A nanobody against the helical surface of Shewanella FliT

The binder covers a helical surface of the Shewanella flagellar protein FliT, where aliphatic and aromatic side chains lie among arginines, lysines and aspartates. All structures and binding effects described here come from computation, and none has been measured.

Target sequence: MQHAEDARQLRQQISTLLKEMELAVANGQWQRIRALDKRMVQLLNVCNTPELQGLQQQLQPIIARQYRQLLGKIDTAKSELESKMRQHVSDKEGLEAYQASVDGRLW

Starting nanobody: QVQLVESGGGLVQAGGSLRLSCAASGSDLSDYIAGWYRQAPGKQRELVAAIADAGFAVYADSVKGRFTISRDNAKNTVYLQMNSLKPGDTAVYYCNLRDIDVNSGRQYWGQGTQVTVSS

Backbone model:
Amino acid sequence: MQHAEDARQLRQQISTLLKEMELAVANGQWQRIRALDKRMVQLLNVCNTPELQGLQQQLQPIIARQYRQLLGKIDTAKSELESKMRQHVSDKEGLEAYQASVDGRLW
Amino acid sequence: QVQLVESGGGLVQAGGSLRLSCAASGSDLSDYIAGWYRQAPGKQRELVAAIADAGFAVYADSVKGRFTISRDNAKNTVYLQMNSLKPGDTAVYYCNLRDIDVNSGRQYWGQGTQVTVSS
């Protein structure tokens, strides 16, 4: 009876945490995602007992799918930021090349 | 100062296996997403696999089912088990640690380890 109530409460906490992580990603709240990830580690440690193995096995594929989506979105967001920074440098280099070529028009 | 040292690369025949290791010093792995990237000659560096502190991972489509990333925070080490290797896996493999916060500039790269897969 005690373990069934504990499992229900932990399932609800993990489900809420996953929803909060999804929302934080959608809103670009990356500092919040760091805190939520650490919270997930804490909850998974609580679930890592023989009495809660059934809960852990049931939740593992659900959490794994959400984390795959999270990690993919983080990688995409970082790549987009890095691409914008590279484009900015390329635009500056192109402007500098254009200014140099104005004195020696090729056509 | 955070340092990452990769090891375990080398020459292997197609169908073979290698296990890469990345030992971190100067910071705990638990503060970062750990990953492996690779770069073949003339190509852009690409993500191979990444793993969160919570232990869940993502993989490039080209390596799914063949490669497994893992982390051992107690040893401050990240691993890449590479099975069923193909010549197309030939590249320099880099270990990476990066902050989950996209806007943070905190990330670190290893010097790389060469993996060469012969036909």
């Amino acid at each position: 009876m005690q373990h069934a109530e504990d499992a229900r409460q932990l399932r609800q906490q993990i489900s809420t945490l996953l929803k909060e992580m999804e929302l934080a990603v959608a809103n670009g709240q990356w500092q919040r995602i760091r805190a939520l990830d650490k919270r997930m580690v804490q909850l998974l440690n609580v679930c890592n007992t023989p009495e809660l193995q059934g809960l852990q096995q049931q939740l593992q594929p659900i959490i794994a799918r959400q984390y795959r989506q999270l990690l993919g979105k983080i990688d995409t967001a970082k790549s987009e930021l890095e691409s914008k920074m590279r484009q900015h440098v390329s635009d500056k280099e192109g402007l500098e090349a254009y200014q140099a070529s104005v004195d020696g028009r090729l056509w | 100062q955070v340092q990452l040292v990769e090891s375990g690369g080398g020459l292997v025949q197609a169908g073979g296996s290698l296990r890469l290791s990345c030992a971190a010093s100067g910071s705990d792995l638990s503060d970062y997403i750990a990953g492996w990237y690779r770069q073949a000659p003339g190509k852009q560096r690409e993500l191979v696999a990444a793993i969160a502190d919570a232990g869940f991972a993502v993989y490039a489509d080209s390596v799914k089912g063949r490669f497994t990333i893992s982390r051992d925070n107690a040893k401050n080490t990240v691993y890449l088990q590479m099975n069923s290797l193909k010549p197309g896996d030939t590249a320099v493999y880099y270990c990476n640690l990066r902050d989950i916060d996209v806007n943070s500039g905190r990330q670190y790269w290893g010097q790389g380890t060469q993996v060469t897969v012969s036909s």

Numbering is sequential along each chain and follows no antibody scheme. At the start, CDR2 lies against target Val41, Leu44 and the stretch from Gln60 to Leu71, while CDR3 reaches from target Trp30 and Arg34 to Ile74 and Lys78. Each round mutates the incumbent, the best design so far.

1. Together, I33V, F56Y, A57S and Q107E are predicted to boost binding. In CDR2, Tyr56 keeps the phenylalanine's contacts with target Gln60, Ile63, Ala64 and Tyr67, loses Leu44 and adds a hydrogen bond to Gln60. In CDR1, the shorter Val33 retains target Leu71 but releases Ile74. Binder positions 57 and 107 remain peripheral, and binder Arg106 comes near the like-charged target Arg34. The hydrogen bond may contribute, but no mutation is isolated. All four are carried forward.

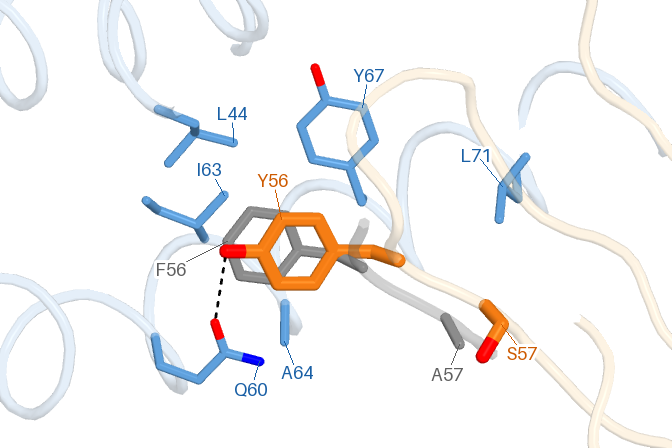
F56Y and A57S beside target Gln60, Ile63, Ala64 and Tyr67, with old side chains gray, new ones orange and target residues blue. These views use one predicted model apiece and draw its polar contacts as dashes; the text goes by what most predictions agree on, which may be fewer bonds.

2. D99Y, in CDR3, is predicted to diminish binding sharply. The aspartate forms a salt bridge with target Arg34, whereas the variant cannot be placed reliably on the target. A bulky, neutral ring is probably a poor substitute for that charge pairing, and the incumbent stays.

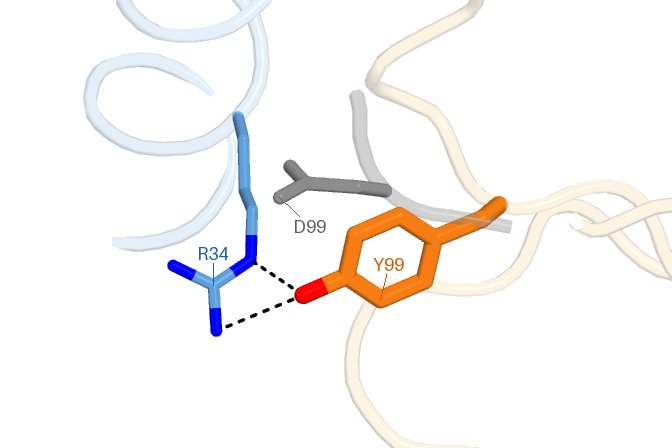
D99Y beside target Arg34.

3. With Y56I, predicted binding is greatly diminished. Isoleucine still meets target Ile63, Ala64 and Tyr67 and picks up Leu44, but loses Gln60. Nearby contacts rearrange: binder Ala54 moves from target Tyr67 to Val41, binder Val58 leaves target Leu71, and binder Tyr59 gains a backbone hydrogen bond with target Arg68. A branched side chain seems to seat CDR2 less well than a flat ring.

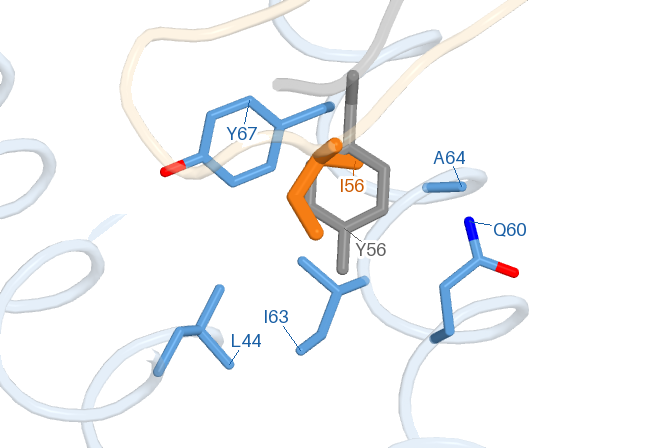
Y56I among target Leu44, Gln60, Ile63, Ala64 and Tyr67.

4. This round combines Y56L, R98M, S104Y and R106E, and is predicted to diminish binding severely. It removes the ring at binder position 56 and the CDR3 arginine that rests against target Lys78. Any benefit from reversing the charge near target Arg34 does not compensate. With no dependable model of the complex, the loss cannot be apportioned.

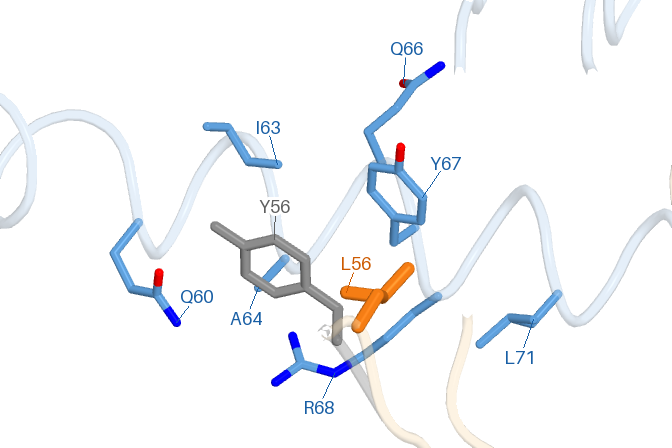
Y56L, laid onto the earlier design's pose, near target Gln60, Ile63, Ala64 and Tyr67.

5. The CDR2 mutation A52N is expected to diminish binding markedly. The alanine's methyl group lies against target Tyr67, and a larger, polar amide may not fit there. This remains an inference, since the variant's placement is uncertain.

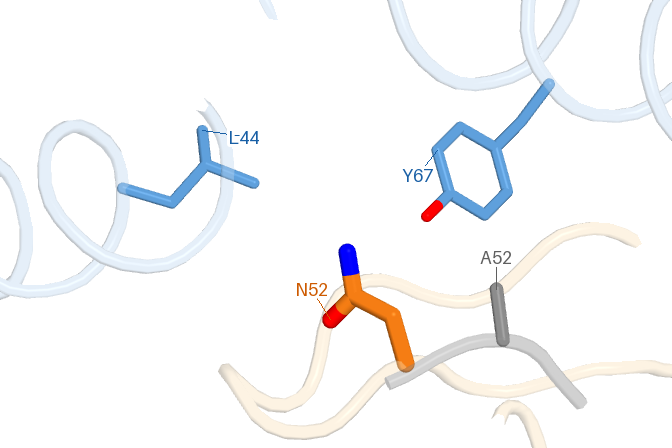
A52N near target Leu44 and Tyr67.

6. D31L, A52K, V58Y and D101L jointly diminish predicted binding by a wide margin. The leucines remove the carboxylates that pair with target Lys38 and Arg34, while lysine and tyrosine add bulk where the incumbent meets target Tyr67, Arg68 and Leu71. No trustworthy arrangement emerges, and any of these changes could be responsible.

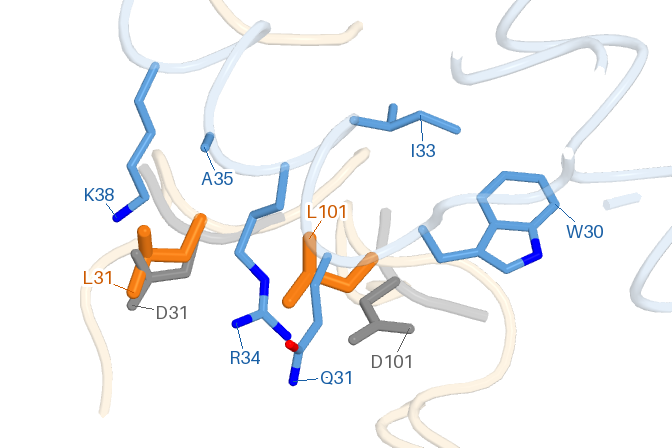
D101L and D31L, laid onto the earlier design's pose, near target Trp30, Gln31, Arg34 and Lys38.

7. Y56V is predicted to diminish binding steeply. Valine has neither the tyrosine's hydroxyl for target Gln60 nor its broad face for Ile63, Ala64 and Tyr67. The variant has no well-defined binding mode, but the result agrees with round 3 in suggesting a preference for a ring.

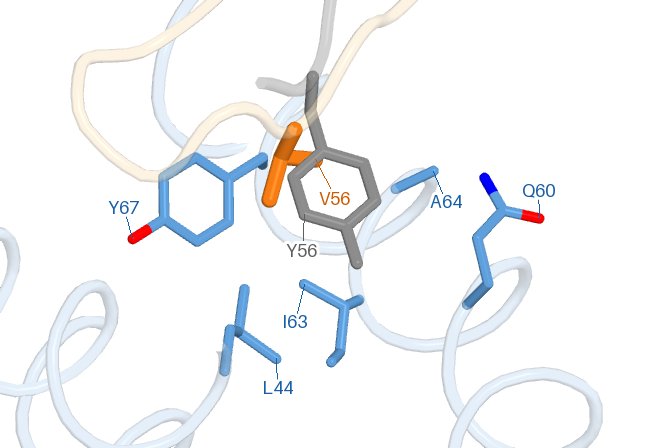
Y56V among target Leu44, Gln60, Ile63, Ala64 and Tyr67.

8. When A52F, A54F, D101Q and E107T are combined, computed binding is much diminished. Both alanines touch target Tyr67, where phenyl rings could crowd the interface, and glutamine lacks the charge with which binder Asp101 engages target Arg34. The modelled complex is too uncertain to separate these explanations.

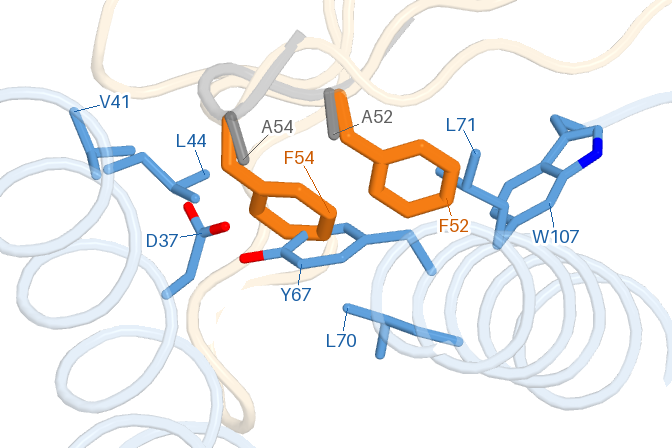
A54F and A52F, laid onto the earlier design's pose, near target Val41, Leu44, Tyr67 and Leu71.

9. The set V33I, Y56V, V102D and R106P is predicted to diminish binding strongly. The nanobody adopts a different pose, with its residue 56 now against target Lys78, Leu81, Glu82 and Met85. The incumbent's Val102 nestles among target Trp30, Ile74, Ala77 and Lys78, whereas aspartate finds no lasting partner. Charge plausibly suits that largely nonpolar site poorly, though Y56V is already damaging alone.

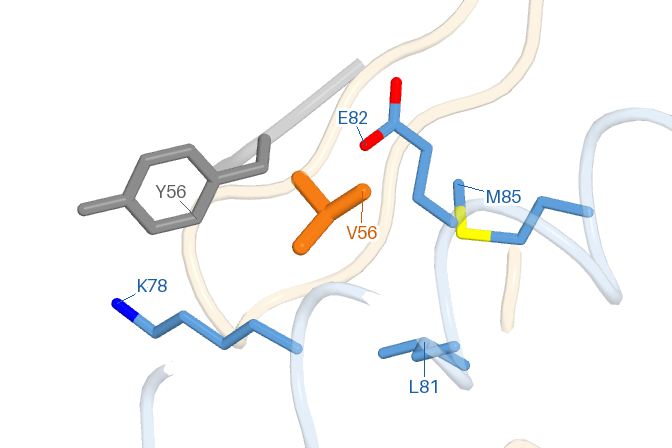
Y56V, with the old binder laid onto the new pose, near target Lys78, Leu81, Glu82 and Met85.

10. Introducing A54Y, Y56L, R98W and I100W greatly diminishes predicted binding. Large aromatics replace the binder's alanine at target Tyr67, its arginine at target Lys78 and its isoleucine between target Ile33 and Ile74, while position 56 loses its ring. Crowding is plausible, but no reliable structure is available to show it.

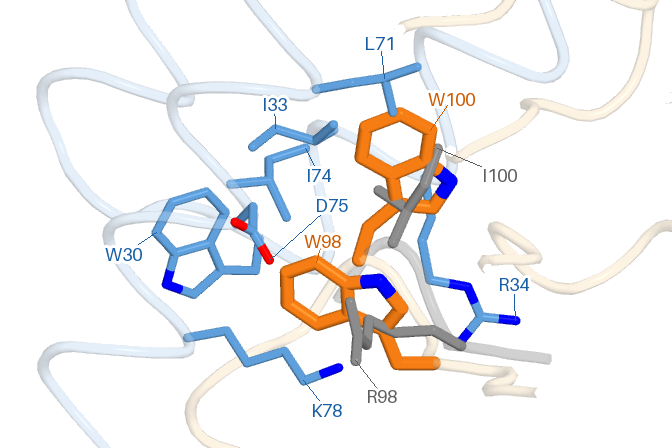
I100W and R98W near target Ile33, Arg34, Ile74, Asp75 and Lys78.

11. V33I, Y56I, S57T and E107N are together expected to diminish binding heavily. The binder's restored Ile33 touches target Leu71, as valine does, but the pose shifts and binder Ile56 lacks the tyrosine's contacts with target Gln60 and Ala64. As in round 3, binder Ala54, Val58 and Arg98 release target Tyr67, Leu71 and Lys78 respectively, so Y56I may be sufficient explanation.

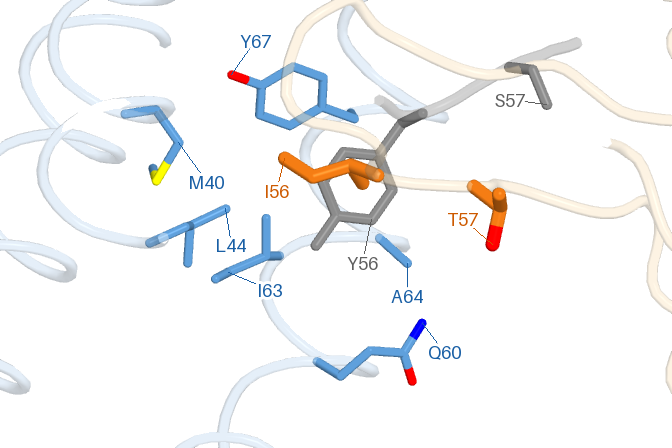
Y56I and S57T near target Leu44, Gln60, Ile63, Ala64 and Tyr67.

12. S57D leaves predicted binding essentially unchanged. This CDR2 serine only grazes target Arg68, and aspartate makes no persistent contact despite its complementary charge. The position appears peripheral, and the incumbent keeps serine.

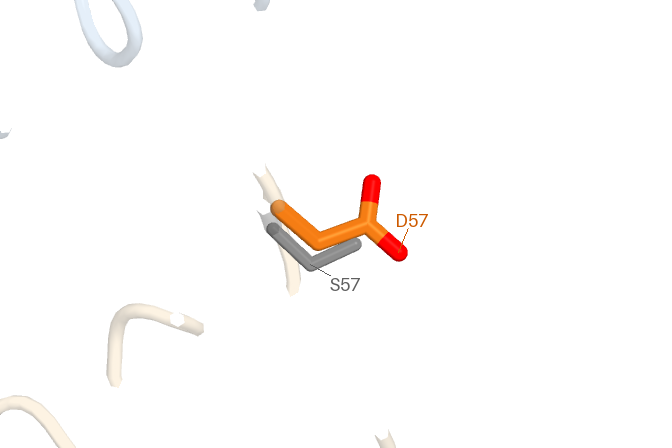
S57D, with no target residue close enough to be drawn.

13. I100V, in CDR3, is predicted to boost binding. Valine, one carbon smaller, keeps the contacts with target Ile33, Arg34 and Ile74 and drops that with Asp37. Withdrawing a nonpolar group from a carboxylate may ease the fit, although the contacts do not establish a cause. The variant becomes the incumbent.

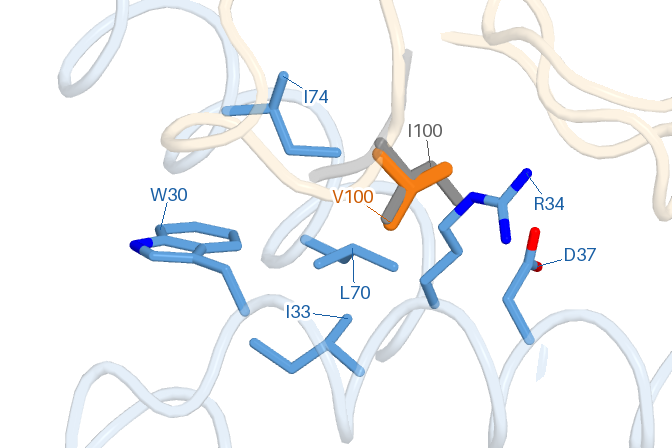
I100V among target Ile33, Arg34, Asp37 and Ile74.

14. The CDR2 mutation V58L brings a predicted boost in binding. Leucine lies against target Arg68 and Leu71 just as valine does, and binder Ala50 now also meets that target leucine. The longer side chain may help close the hydrophobic packing there, and it is carried forward.

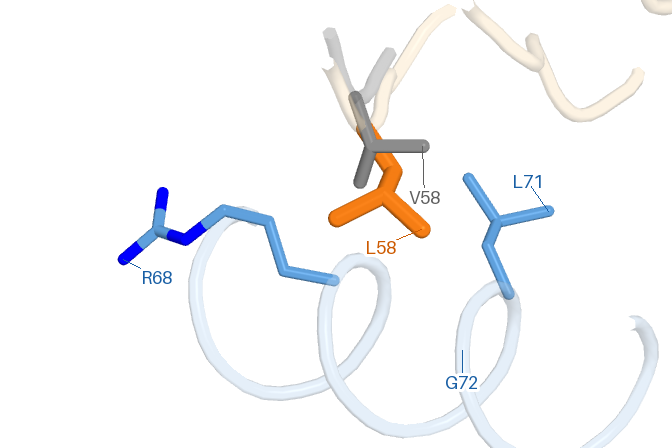
V58L beside target Arg68, Leu71 and Gly72.

15. With V102W, binding is predicted to diminish drastically. This CDR3 valine fits among target Trp30, Ile74, Ala77 and Lys78, with a backbone hydrogen bond to the lysine. The variant cannot be positioned with confidence. An indole is probably too large for the site, however hydrophobic it is.

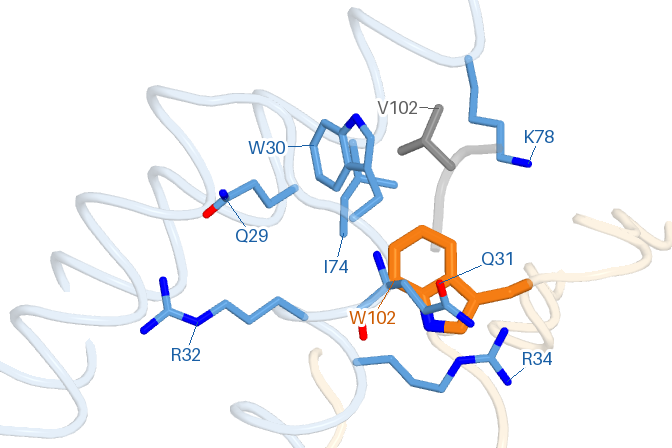
V102W, laid onto the earlier design's pose, near target Trp30, Arg34, Ile74 and Lys78.

16. D53G, in CDR2, is predicted to diminish binding sharply. The aspartate's packing against target Val41 disappears, and binder Ala50 leaves target Leu71. New backbone hydrogen bonds from binder Gly53 and Ala54 to target Asp37 do not compensate, nor does added packing on target Met40 and Leu44. Glycine may loosen the loop and let it settle less favorably, and the incumbent keeps aspartate.

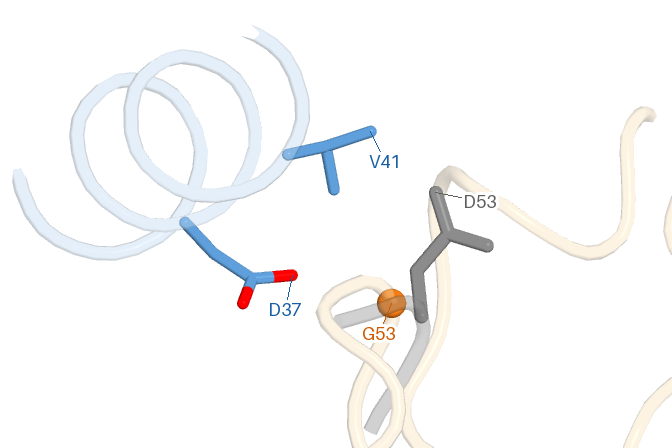
D53G beside target Asp37 and Val41.

The best design overall is the incumbent from round 14, which carries I33V, F56Y, A57S, V58L, I100V and Q107E. Its interface is modelled with confidence, and its predicted binding is far better than that of the starting nanobody.

Final nanobody: QVQLVESGGGLVQAGGSLRLSCAASGSDLSDYVAGWYRQAPGKQRELVAAIADAGYSLYADSVKGRFTISRDNAKNTVYLQMNSLKPGDTAVYYCNLRDVDVNSGREYWGQGTQVTVSS

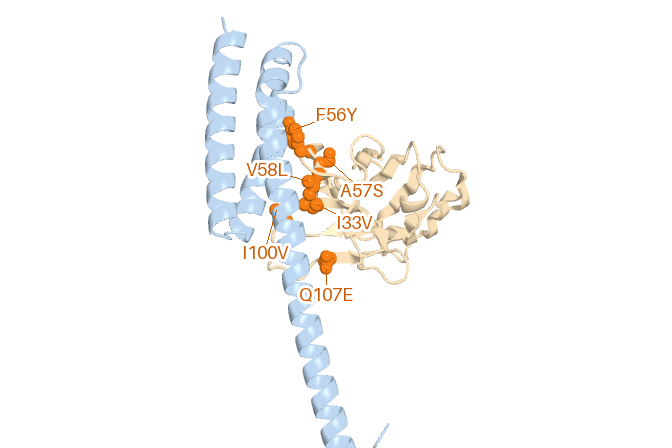
The whole final complex, with the target pale blue, the binder pale orange and side chains that differ from the start as orange spheres.

On this surface of FliT, the predictions favor an aromatic ring at binder position 56, spread across target Gln60, Ile63, Ala64 and Tyr67. Tyrosine is never compared with phenylalanine in isolation, and its hydrogen bond is absent from the final model, so the ring is the firmer lesson. Around it, they favor a small Ala52 against target Tyr67, Asp53 over glycine against target Val41, and Leu58 on target Arg68 and Leu71. In CDR3, compact valines suit position 100, by target Ile33 and Arg34, and position 102, between target Trp30 and Lys78.

The favored design also complements the target's charges. Binder Asp99 and Asp101 pair with target Arg34, binder Asp31 with target Lys38, and binder Arg98 with target Asp75, although only Asp99 is tested alone. Binder position 57 accepts serine or aspartate. The predictions argue against aliphatic residues at 56, glycine at 53, replacing the carboxylate at 99 with a neutral ring, and extra bulk at 52 or 102.